# Nanobody design against an archaeal thioredoxin family protein

The target is a thioredoxin family protein from a Thermoprotei archaeon.

Target sequence: MVKIIEIIGSEPPCPKCRATYKIVEEVVKDLGINVRVEKRSATSREVISKYGIVITPAIAIDGVLKIIGRVPTKKEVLDLLSSN

Starting nanobody, numbered sequentially along the chain: QVQLQESGGGLVQAGGSLTLSCAVSGLIDSINAYGWFRQAPGKEREFVAAILVSVGRRYYTDSVKGRFTISRDNAKNTVFLQMNSLKPEDTAVYYCAAQRAIYEGGNLIYNKDFYWGQGTQVTVSS

Here is the predicted structure of the unmutated complex.
């Protein structure tokens, strides 16, 4: 069971970051699951310490980077949230 | 291995400008990002700016946005930090950093153990 999904983006959000946020929110709503959704800045101390300097947008599932530098498909997000 | 050599630090009055340089040599094929970090006395090293190799995208910490610019000269393997409108709070040792990216098991793994330069001191007096 997925506990947390982190969406790593720029500040202010670029168009790809905005699209990624929207897709993740839609899938979480459609699944009706209780998962913690966190929007993180790519330049924050926490992200750089945990993940390094990443190409945005990026998605981490339970502390593991899964999507880096591109907007995921809705199916990809569904699979990431369903497989655990 | 990757070697990083900073230069251009010094003493400058508030409102002034400096350009830091970082000469990069060695096996750089796997480097996906270069960055600048800084460490003030008694504080942890903090992120300042980064430039991604493949896409050229730049990132800045909030306190330097609009004042600092990271850039890269690919032909000379040199990374720059242009620092304008300097403030006393910018006083720190500035470090050049390089990040490797490798693929394992279909995942991109960033090596959080950056290659580091020796640092260059920037002192901003009021």
């Amino acid at each position: 069971m997925v506990k947390i999904i982190e969406i790593i983006g720029s500040e202010p959000p670029c168009p790809k970051c905005r699209a990624t946020y929207k897709i993740v929110e839609e899938v979480v709503k459609d699944l009706g699951i209780n998962v913690r959704v966190e929007k993180r800045s790519a330049t924050s101390r926490e992200v750089i310490s945990k993940y390094g300097i990443v190409i945005t947008p990026a998605i981490a599932i339970d502390g593991v980077l899964k999507i880096i530098g591109r907007v995921p498909t809705k199916k990809e997000v569904l699979d990431l949230l369903s497989s655990n | 291995q990757v070697q990083l050599q900073e230069s251009g630090g010094g003493l400058v009055q508030a409102g002034g400008s400096l350009t830091l340089s970082c000469a990069v040599s060695g096996l750089i094929d796997s480097i996906n990002a270069y960055g600048w970090f800084r460490q003030a006395p008694g504080k942890e090293r903090e992120f300042v700016a980064a430039i991604l190799v493949s896409v050229g995208r730049r990132y800045y910490t909030d306190s330097v946005k609009g004042r600092f610019t990271i850039s890269r000269d690919n032909a000379k393997n040199t990374v720059f930090l242009q620092m304008n409108s300097l403030k006393p709070e910018d006083t720190a040792v500035y470090y050049c950093a390089a990040q490797r990216a490798i693929y394992e098991g279909g995942n991109l793994i960033y090596n959080k153990d950056f290659y580091w330069g020796q640092g260059t001191q920037v002192t901003v007096s009021s």

All structures and outcomes here were computed, with each substitution judged by a model's assessment of the predicted interface and nothing measured.

## 1. Asparagine 111 to threonine

The first variant changed asparagine 111 to threonine in the nanobody's CDR3, where Asn111 had no consistent contact with the target. The result was a predicted loss in binding, so the starting design remained the template.

The variant could not be placed reliably on the target. Contacts do not explain this, though a side chain branched close to the backbone may have altered the loop's shape.

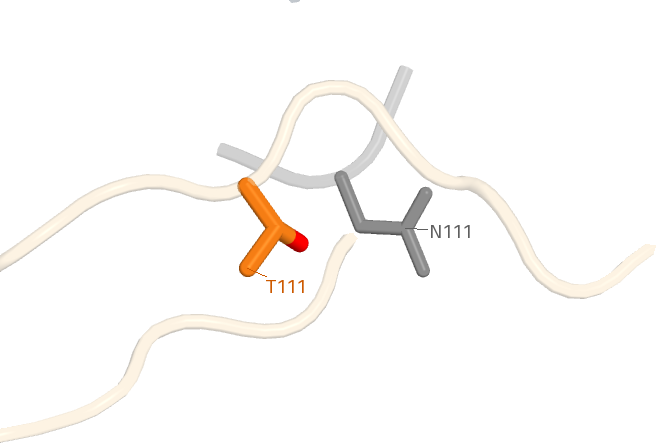
Asparagine 111 to threonine, with no target residue near enough to draw; close-ups show the old side chain in gray, the new one in orange and target residues in blue. In every panel, a dashed line is a polar contact in that particular model; the text follows the consensus of the predictions, so the two can differ.

## 2. Glutamine 99 to valine

Gln99 in CDR3 lay against the target's Ile53 and hydrogen bonded to its backbone. Changing glutamine 99 to valine was predicted to weaken binding greatly.

No trustworthy binding arrangement emerged. Valine is shorter and has no side-chain amide, so it probably could neither reach as far nor satisfy that backbone group.

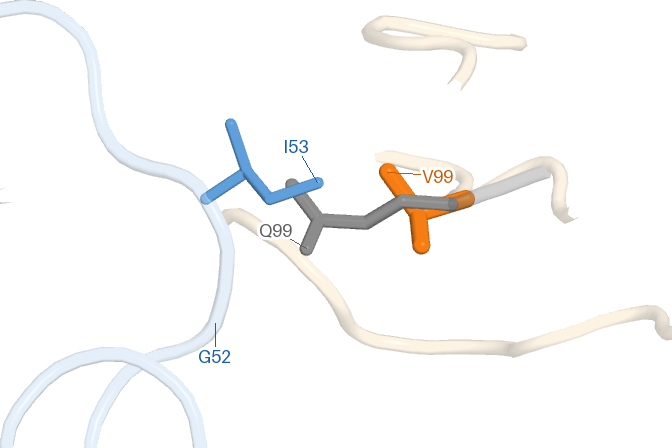
Glutamine 99 to valine near target Gly52 and Ile53, with the variant overlaid on the earlier design's pose.

## 3. Tyrosine 110 to valine

This variant took tyrosine 110 to valine, replacing a CDR3 ring that rested on target Ile53 and Val54. A predicted loss followed.

Val110 only grazed target Tyr51 and Val54, while the nanobody's Asn32 picked up a hydrogen bond to the Ile53 backbone. Valine probably gave up the ring's nonpolar contact without offering enough in return.

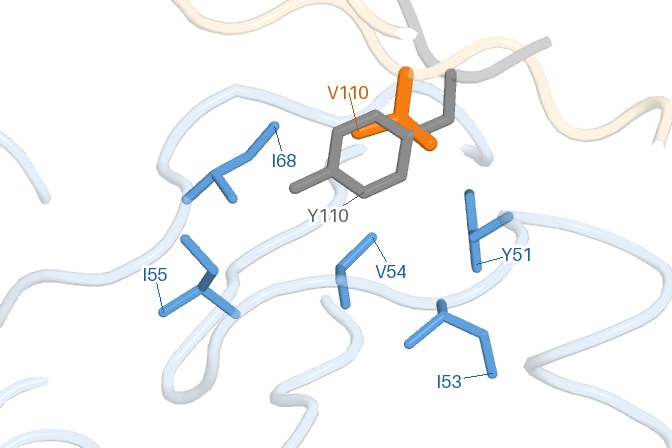
Tyrosine 110 to valine, with target Tyr51, Ile53, Val54, Ile55 and Ile68.

## 4. Serine 54 to arginine

Ser54 in CDR2 made only glancing contact with target Ile55. The substitution of serine 54 to arginine was predicted to weaken binding.

The arginine found no lasting partner. Nanobody Asn32 gained a hydrogen bond to the target's Ile53 backbone, but Phe47 and Gln99 stopped packing against Ile53, and Leu108 left target Ile68. A long, charged side chain beside this nonpolar patch may have disturbed the fit.

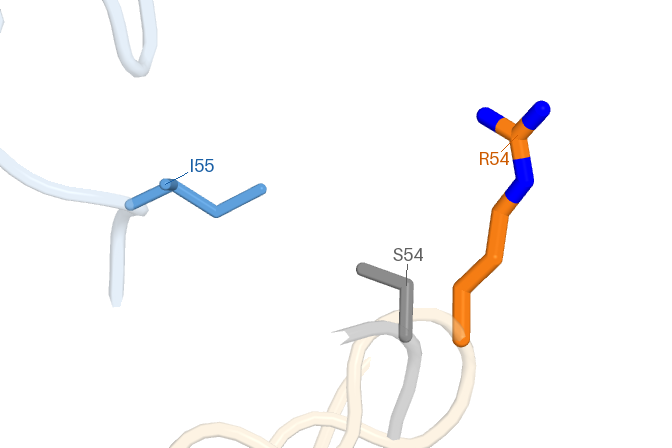
Serine 54 to arginine beside target Ile55.

## 5. Leucine 52 to glutamine

Also in CDR2, Leu52 sat against target Ile55. Changing leucine 52 to glutamine gave a predicted loss.

The model was unsure how this variant would dock. Glutamine is similar in size but polar, and an isoleucine side chain offers its amide no hydrogen bonds, so the position likely needs a hydrophobic residue.

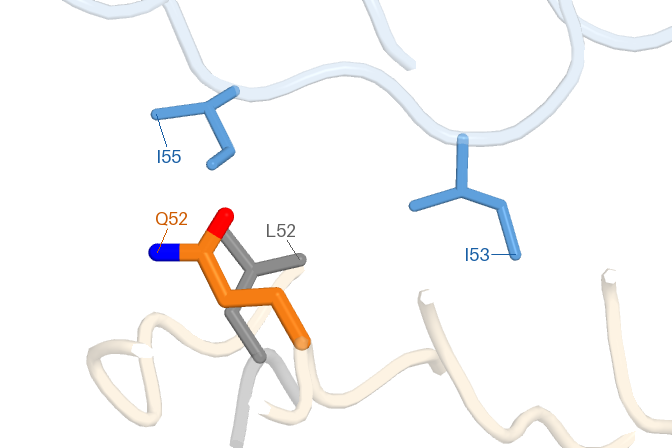
Leucine 52 to glutamine, with target Ile53 and Ile55.

## 6. Alanine 50 to serine

The methyl group of Ala50 in CDR2 touched target Ile53. With alanine 50 to serine, the predicted loss was large.

Again the complex could not be modelled with confidence. Serine adds just a hydroxyl, but burying that group against a hydrocarbon probably costs it the hydrogen bonds it would make with water.

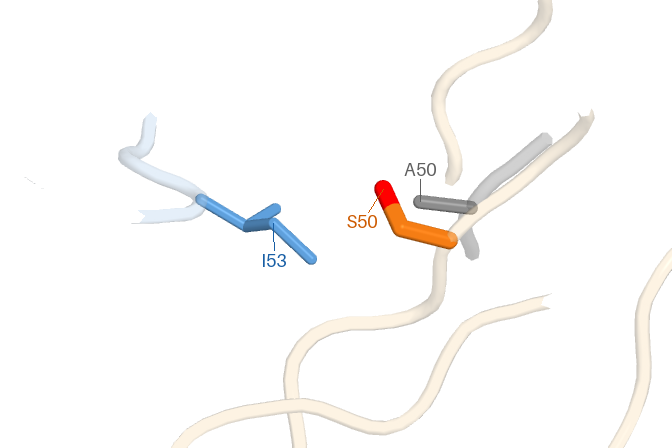
Alanine 50 to serine next to target Ile53.

## 7. Asparagine 32 to leucine

Asn32 in CDR1 brushed target Ile53. The change of asparagine 32 to leucine was predicted to weaken binding, which left the starting design as the template.

Leu32 did not settle against the target, and the nanobody's Lys112 lost its contact with target Tyr51. The extra hydrophobicity apparently found nothing to cover, and asparagine may suit the local loop shape better.

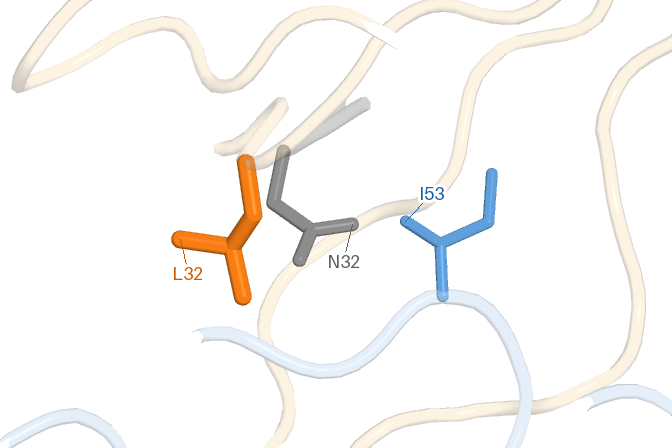
Asparagine 32 to leucine near target Ile53.

## 8. Tyrosine 110 to proline

Here the substitution was tyrosine 110 to proline, removing the CDR3 ring that lay on target Ile53 and Val54. It produced a large predicted gain, and this variant became the template.

Pro110 kept the contact with Val54, and the interface adjusted around it. Nanobody Asn107 hydrogen bonded to the backbone of target Lys66, Phe114 met target Gly52, and the backbone of the nanobody's framework Arg45 hydrogen bonded to the target's own Arg45. Meanwhile, nanobody Phe47, Leu108 and Lys112 gave up their packing with target Ile53, Ile68 and Tyr51, respectively.

Since valine had done poorly here, a smaller nonpolar side chain was evidently not enough. Proline restricts the backbone, and it probably held CDR3 in a shape that suited the target.

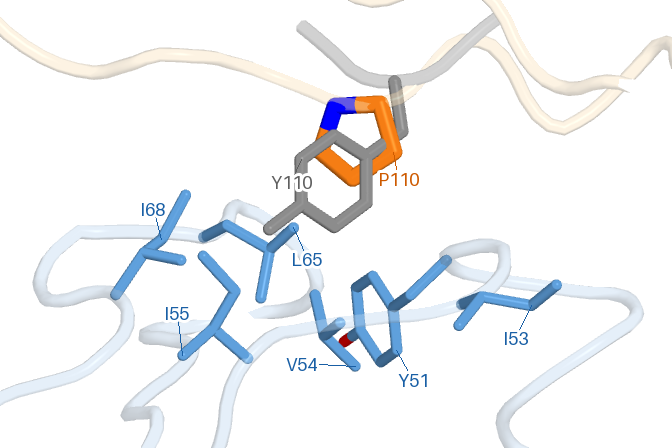
Tyrosine 110 to proline, with target Tyr51, Ile53, Val54, Ile55, Leu65 and Ile68.

## 9. Asparagine 111 to threonine, beside Pro110

Asparagine 111 to threonine was tried again on the proline template, where Asn111 still had no regular target partner. The substitution was predicted to weaken binding sharply.

Thr111 skimmed target Tyr51 and Gly52, and nanobody Asn32 and Phe47 gained contacts with Ile53, but Asn107 lost its bond to the target's Lys66 backbone. With a predicted loss in both backgrounds, Asn111 seems likely to support the loop's conformation.

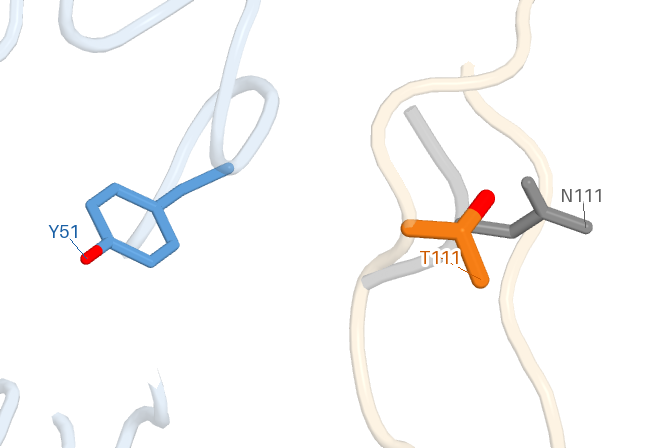
Asparagine 111 to threonine near target Tyr51.

## 10. Proline 110 to asparagine

The next variant changed proline 110 to asparagine, at the template's CDR3 contact with target Val54. The predicted loss was large.

Asn110 made no persistent contact. Nanobody Phe47 and Leu108 returned to target Ile53 and Ile68, and Gln99 met Gly52, while the Asn107 bond to target Lys66 and the Phe114 contact with Gly52 disappeared. This partial reversal suggests that proline had been maintaining the new arrangement.

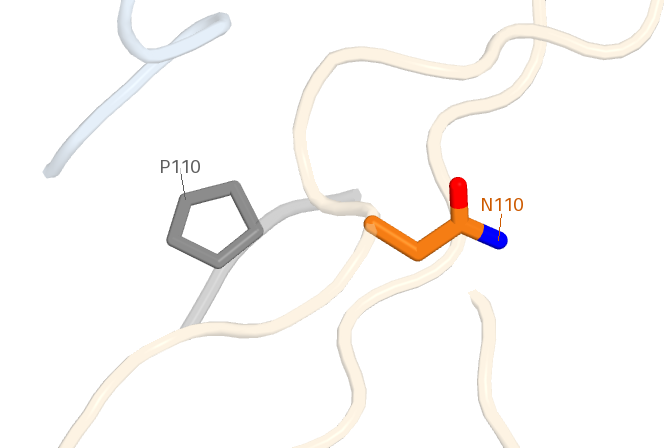
Proline 110 to asparagine, with the old binder overlaid on the new pose and no target residue close enough to show.

## 11. Arginine 57 to lysine

Arg57 in CDR2 hydrogen bonded to both the side chain and the backbone of target Thr56. Changing arginine 57 to lysine left predicted binding about the same, and the template kept arginine.

Lys57 retained the side-chain bond but not the backbone one, and the bond between the nanobody's and the target's Arg45 also went. Another long hydrogen-bond donor was apparently adequate here.

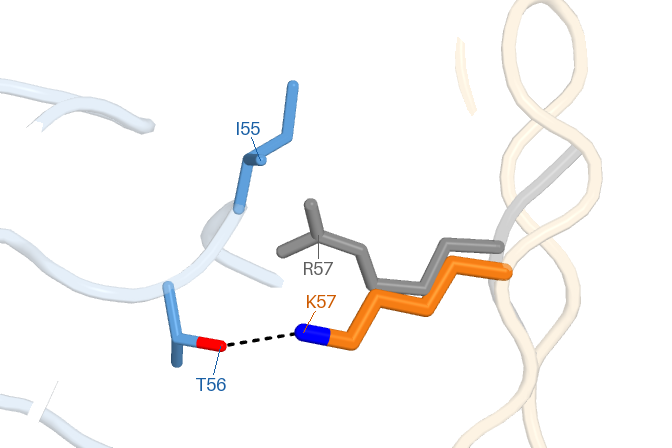
Arginine 57 to lysine, with target Ile55 and Thr56.

## 12. Asparagine 32 to tyrosine

In the proline template, Asn32 of CDR1 had no stable contact with the target. Asparagine 32 to tyrosine brought a predicted loss.

Yet Tyr32 hydrogen bonded to the backbone of target Ile53 and Ile55 and leaned on Ile55. Nanobody Phe47, Gln99 and Lys112 also gained packing with target Ile53, Gly52 and Tyr51, respectively. These contacts do not account for the outcome. Together with the leucine variant, it suggests that larger, more hydrophobic residues fit this position poorly.

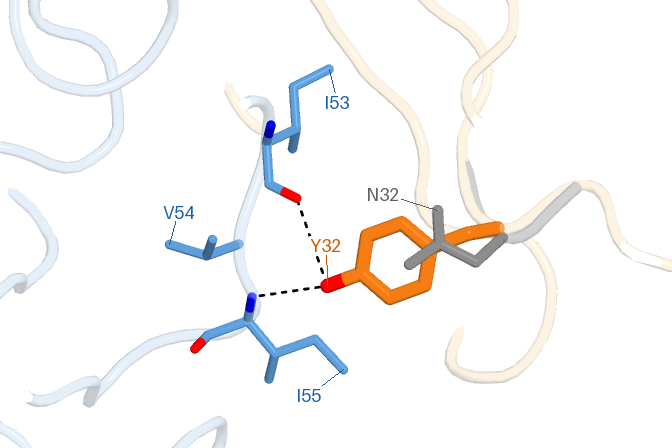
Asparagine 32 to tyrosine, with target Ile53, Val54 and Ile55.

## 13. Tyrosine 59 to glutamate

Tyr59 in CDR2 lay against target Thr56 and hydrogen bonded to its side chain and to the backbone of Val54 and Thr56. The substitution of tyrosine 59 to glutamate was predicted to weaken binding.

Glu59 made only faint contact with target Thr43 and Thr56. Placing a negative charge on this uncharged surface, with no partner to offset it, may have been the main cost.

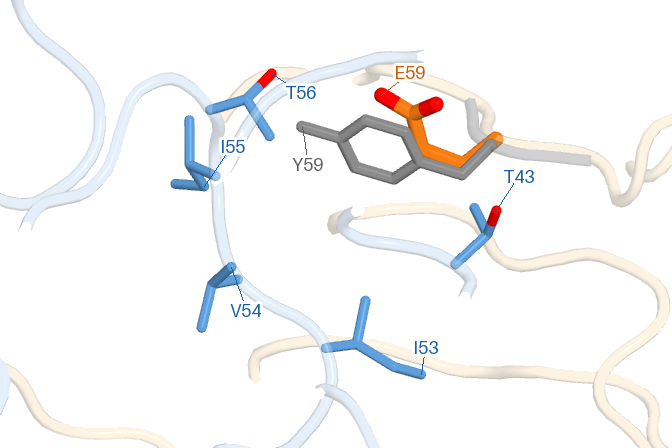
Tyrosine 59 to glutamate, with target Thr43 and Ile53 through Thr56.

## 14. Proline 110 to threonine

Changing proline 110 to threonine replaced the CDR3 ring resting on target Val54. A large predicted loss resulted.

Thr110 did not engage the target. The nanobody lost the hydrogen bonds from its Arg45 and Asn107, along with the Phe114 contact with target Ile48. Effects so widely spread fit the idea that proline organized the loop.

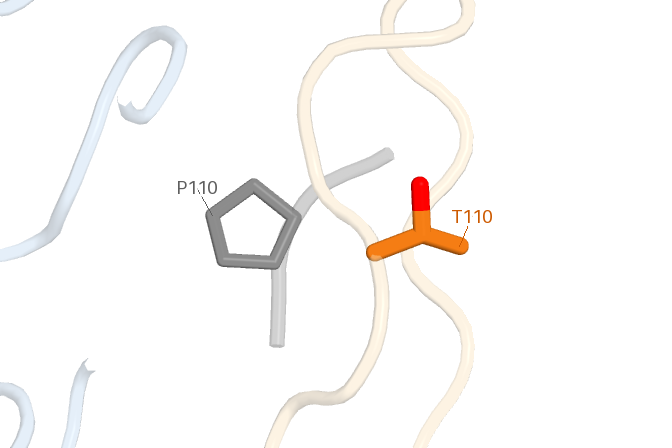
Proline 110 to threonine, with the old binder superimposed on the new pose and no target residue within drawing range.

## 15. Alanine 33 to serine

Ala33 in CDR1 nestled against target Ile53. Alanine 33 to serine was predicted to weaken binding substantially.

Ser33 kept only marginal contact with Ile53, nanobody Gln99 moved its packing from Ile53 to Gly52, and the bond between the two chains' Arg45 residues was lost. As at position 50, a hydroxyl seems to have been unwelcome in the snug, nonpolar space around Ile53.

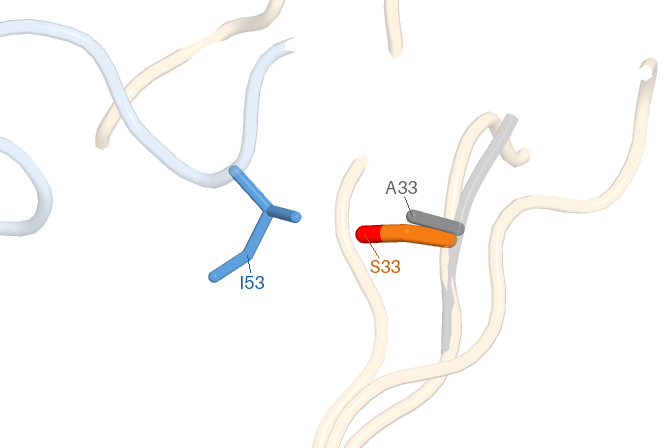
Alanine 33 to serine beside target Ile53.

## 16. Isoleucine 109 to aspartate

Ile109 in CDR3 lightly touched Leu65 and Ile68 on a target strand. For isoleucine 109 to aspartate, the predicted loss was large.

Asp109 held no contact, and the nanobody sat differently on the target. Its Gln99 gained contact with target Gly52, but Asn107, Lys112 and Phe114 lost their interactions with target Lys66, Lys50 and Ile48, respectively. A charge near this hydrophobic surface, or the loss of isoleucine's support within the loop, could have displaced CDR3.

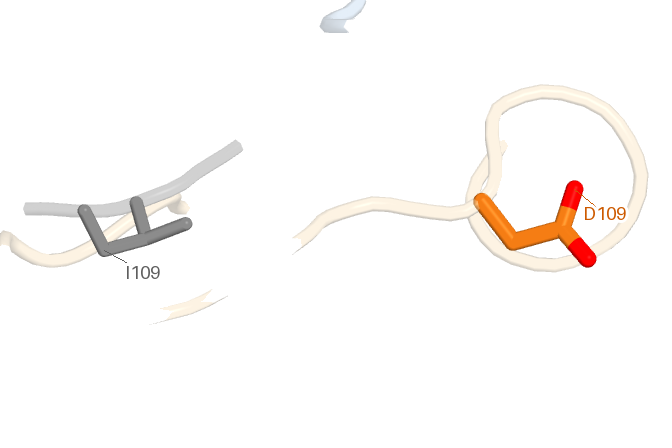
Isoleucine 109 to aspartate, with the old binder overlaid on the new pose and no target residue near enough to appear.

## 17. Tyrosine 59 to isoleucine

This variant changed tyrosine 59 to isoleucine, removing the CDR2 ring that touched target Thr56 and hydrogen bonded to Val54 and Thr56. Predicted binding was essentially unchanged, and tyrosine stayed in the template.

Ile59 merely brushed target Thr43 and Ile53, and the bond between the two Arg45 residues was absent. Tyrosine's hydrogen bonds therefore looked dispensable, which points to charge or polarity as glutamate's likelier problem.

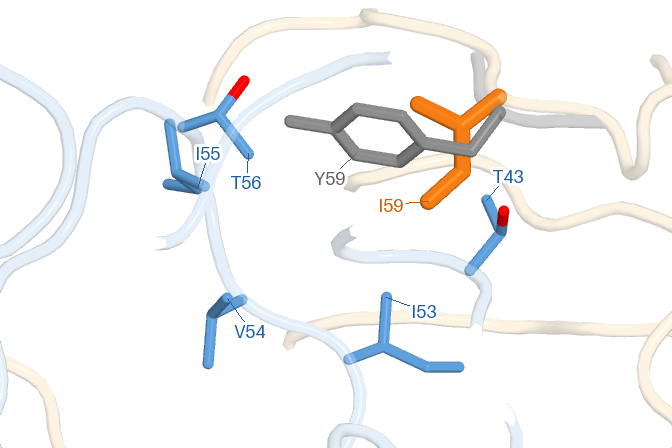
Tyrosine 59 to isoleucine, with target Thr43 and Ile53 through Thr56.

## 18. Leucine 52 to isoleucine

Leu52 in CDR2 still rested on target Ile55. Changing leucine 52 to isoleucine was predicted to strengthen binding, and this variant, carrying both Ile52 and Pro110, became the template.

Ile52 met the same target residue, so the contacts alone do not explain the gain. Unlike glutamine, isoleucine keeps the site nonpolar, and its branching may fit Ile55 better or steady the nanobody's own strand.

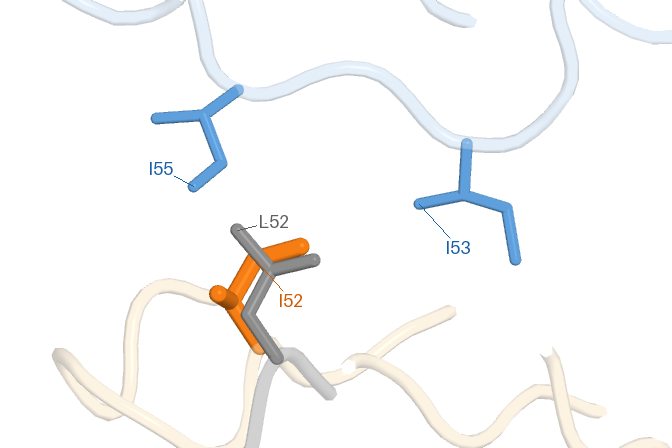
Leucine 52 to isoleucine, with target Ile53 and Ile55.

## 19. Proline 110 to aspartate

In the Ile52 template, Pro110 made only light contact with target Tyr51, Ile53, Val54, Leu65 and Ile68. Proline 110 to aspartate gave a large predicted loss, so proline was retained.

Asp110 found no consistent partner, and nanobody Asn107 lost both its bond to the target's Lys66 backbone and its packing with Ile68. New contacts from nanobody Phe47, Gln99 and Asn111 to target Ile53, Gly52 and the Tyr51 backbone did not compensate. Aspartate probably loosened the loop while bringing charge to a nonpolar area.

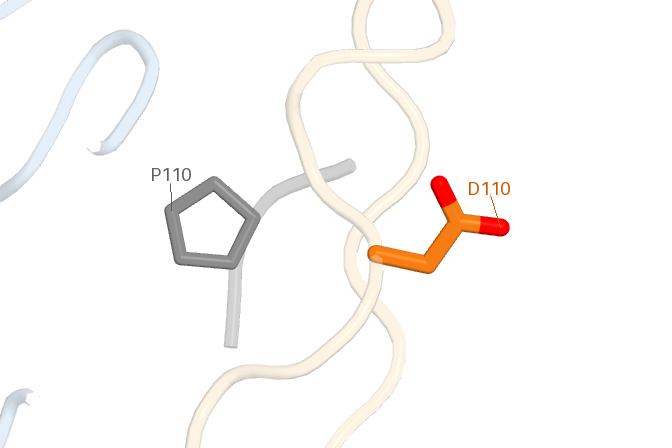
Proline 110 to aspartate, with the old binder superimposed on the new pose and no target residue close enough to draw.

## The best design and what this target wants

The best design carried leucine 52 to isoleucine and tyrosine 110 to proline. Its interface was modelled with confidence, and it showed a large predicted gain over the start.

Final sequence: QVQLQESGGGLVQAGGSLTLSCAVSGLIDSINAYGWFRQAPGKEREFVAAIIVSVGRRYYTDSVKGRFTISRDNAKNTVFLQMNSLKPEDTAVYYCAAQRAIYEGGNLIPNKDFYWGQGTQVTVSS

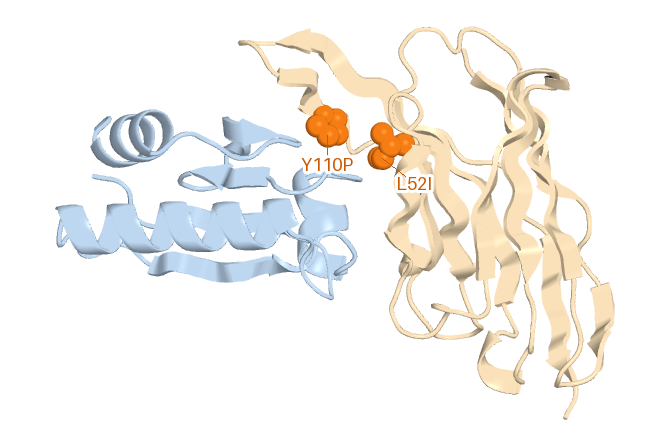
The whole final complex, with the target in pale blue, the nanobody in pale orange and side chains that differ from the start as orange spheres.

The predictions favored a binder that grips the target's loop from Gly52 to Thr56. Around target Ile53, they preferred small, nonpolar alanines at nanobody positions 33 and 50, with Gln99 bonding to the backbone. Against target Ile55, position 52 did best with a hydrophobic residue, especially isoleucine. Near target Thr56 there was more freedom: arginine or lysine served at 57, and tyrosine or isoleucine at 59.

In CDR3, shape appeared to matter as much as direct contact. The predictions favored Pro110 flanked by Ile109 and Asn111, an arrangement in which Asn107 reached the target's Lys66 backbone and Ile68. Nanobody Phe37, Phe47 and Phe114 covered target Ile48, and Glu44 formed a salt bridge with target Arg45, though none of these was varied.

The predictions disfavored hydroxyls at 33 and 50, a polar residue at 52, valine at 99, negative charge at 59, 109 or 110, and bulkier residues at 32 and 54. They also went against every replacement tried for Pro110 or Asn111, even those that added contacts elsewhere.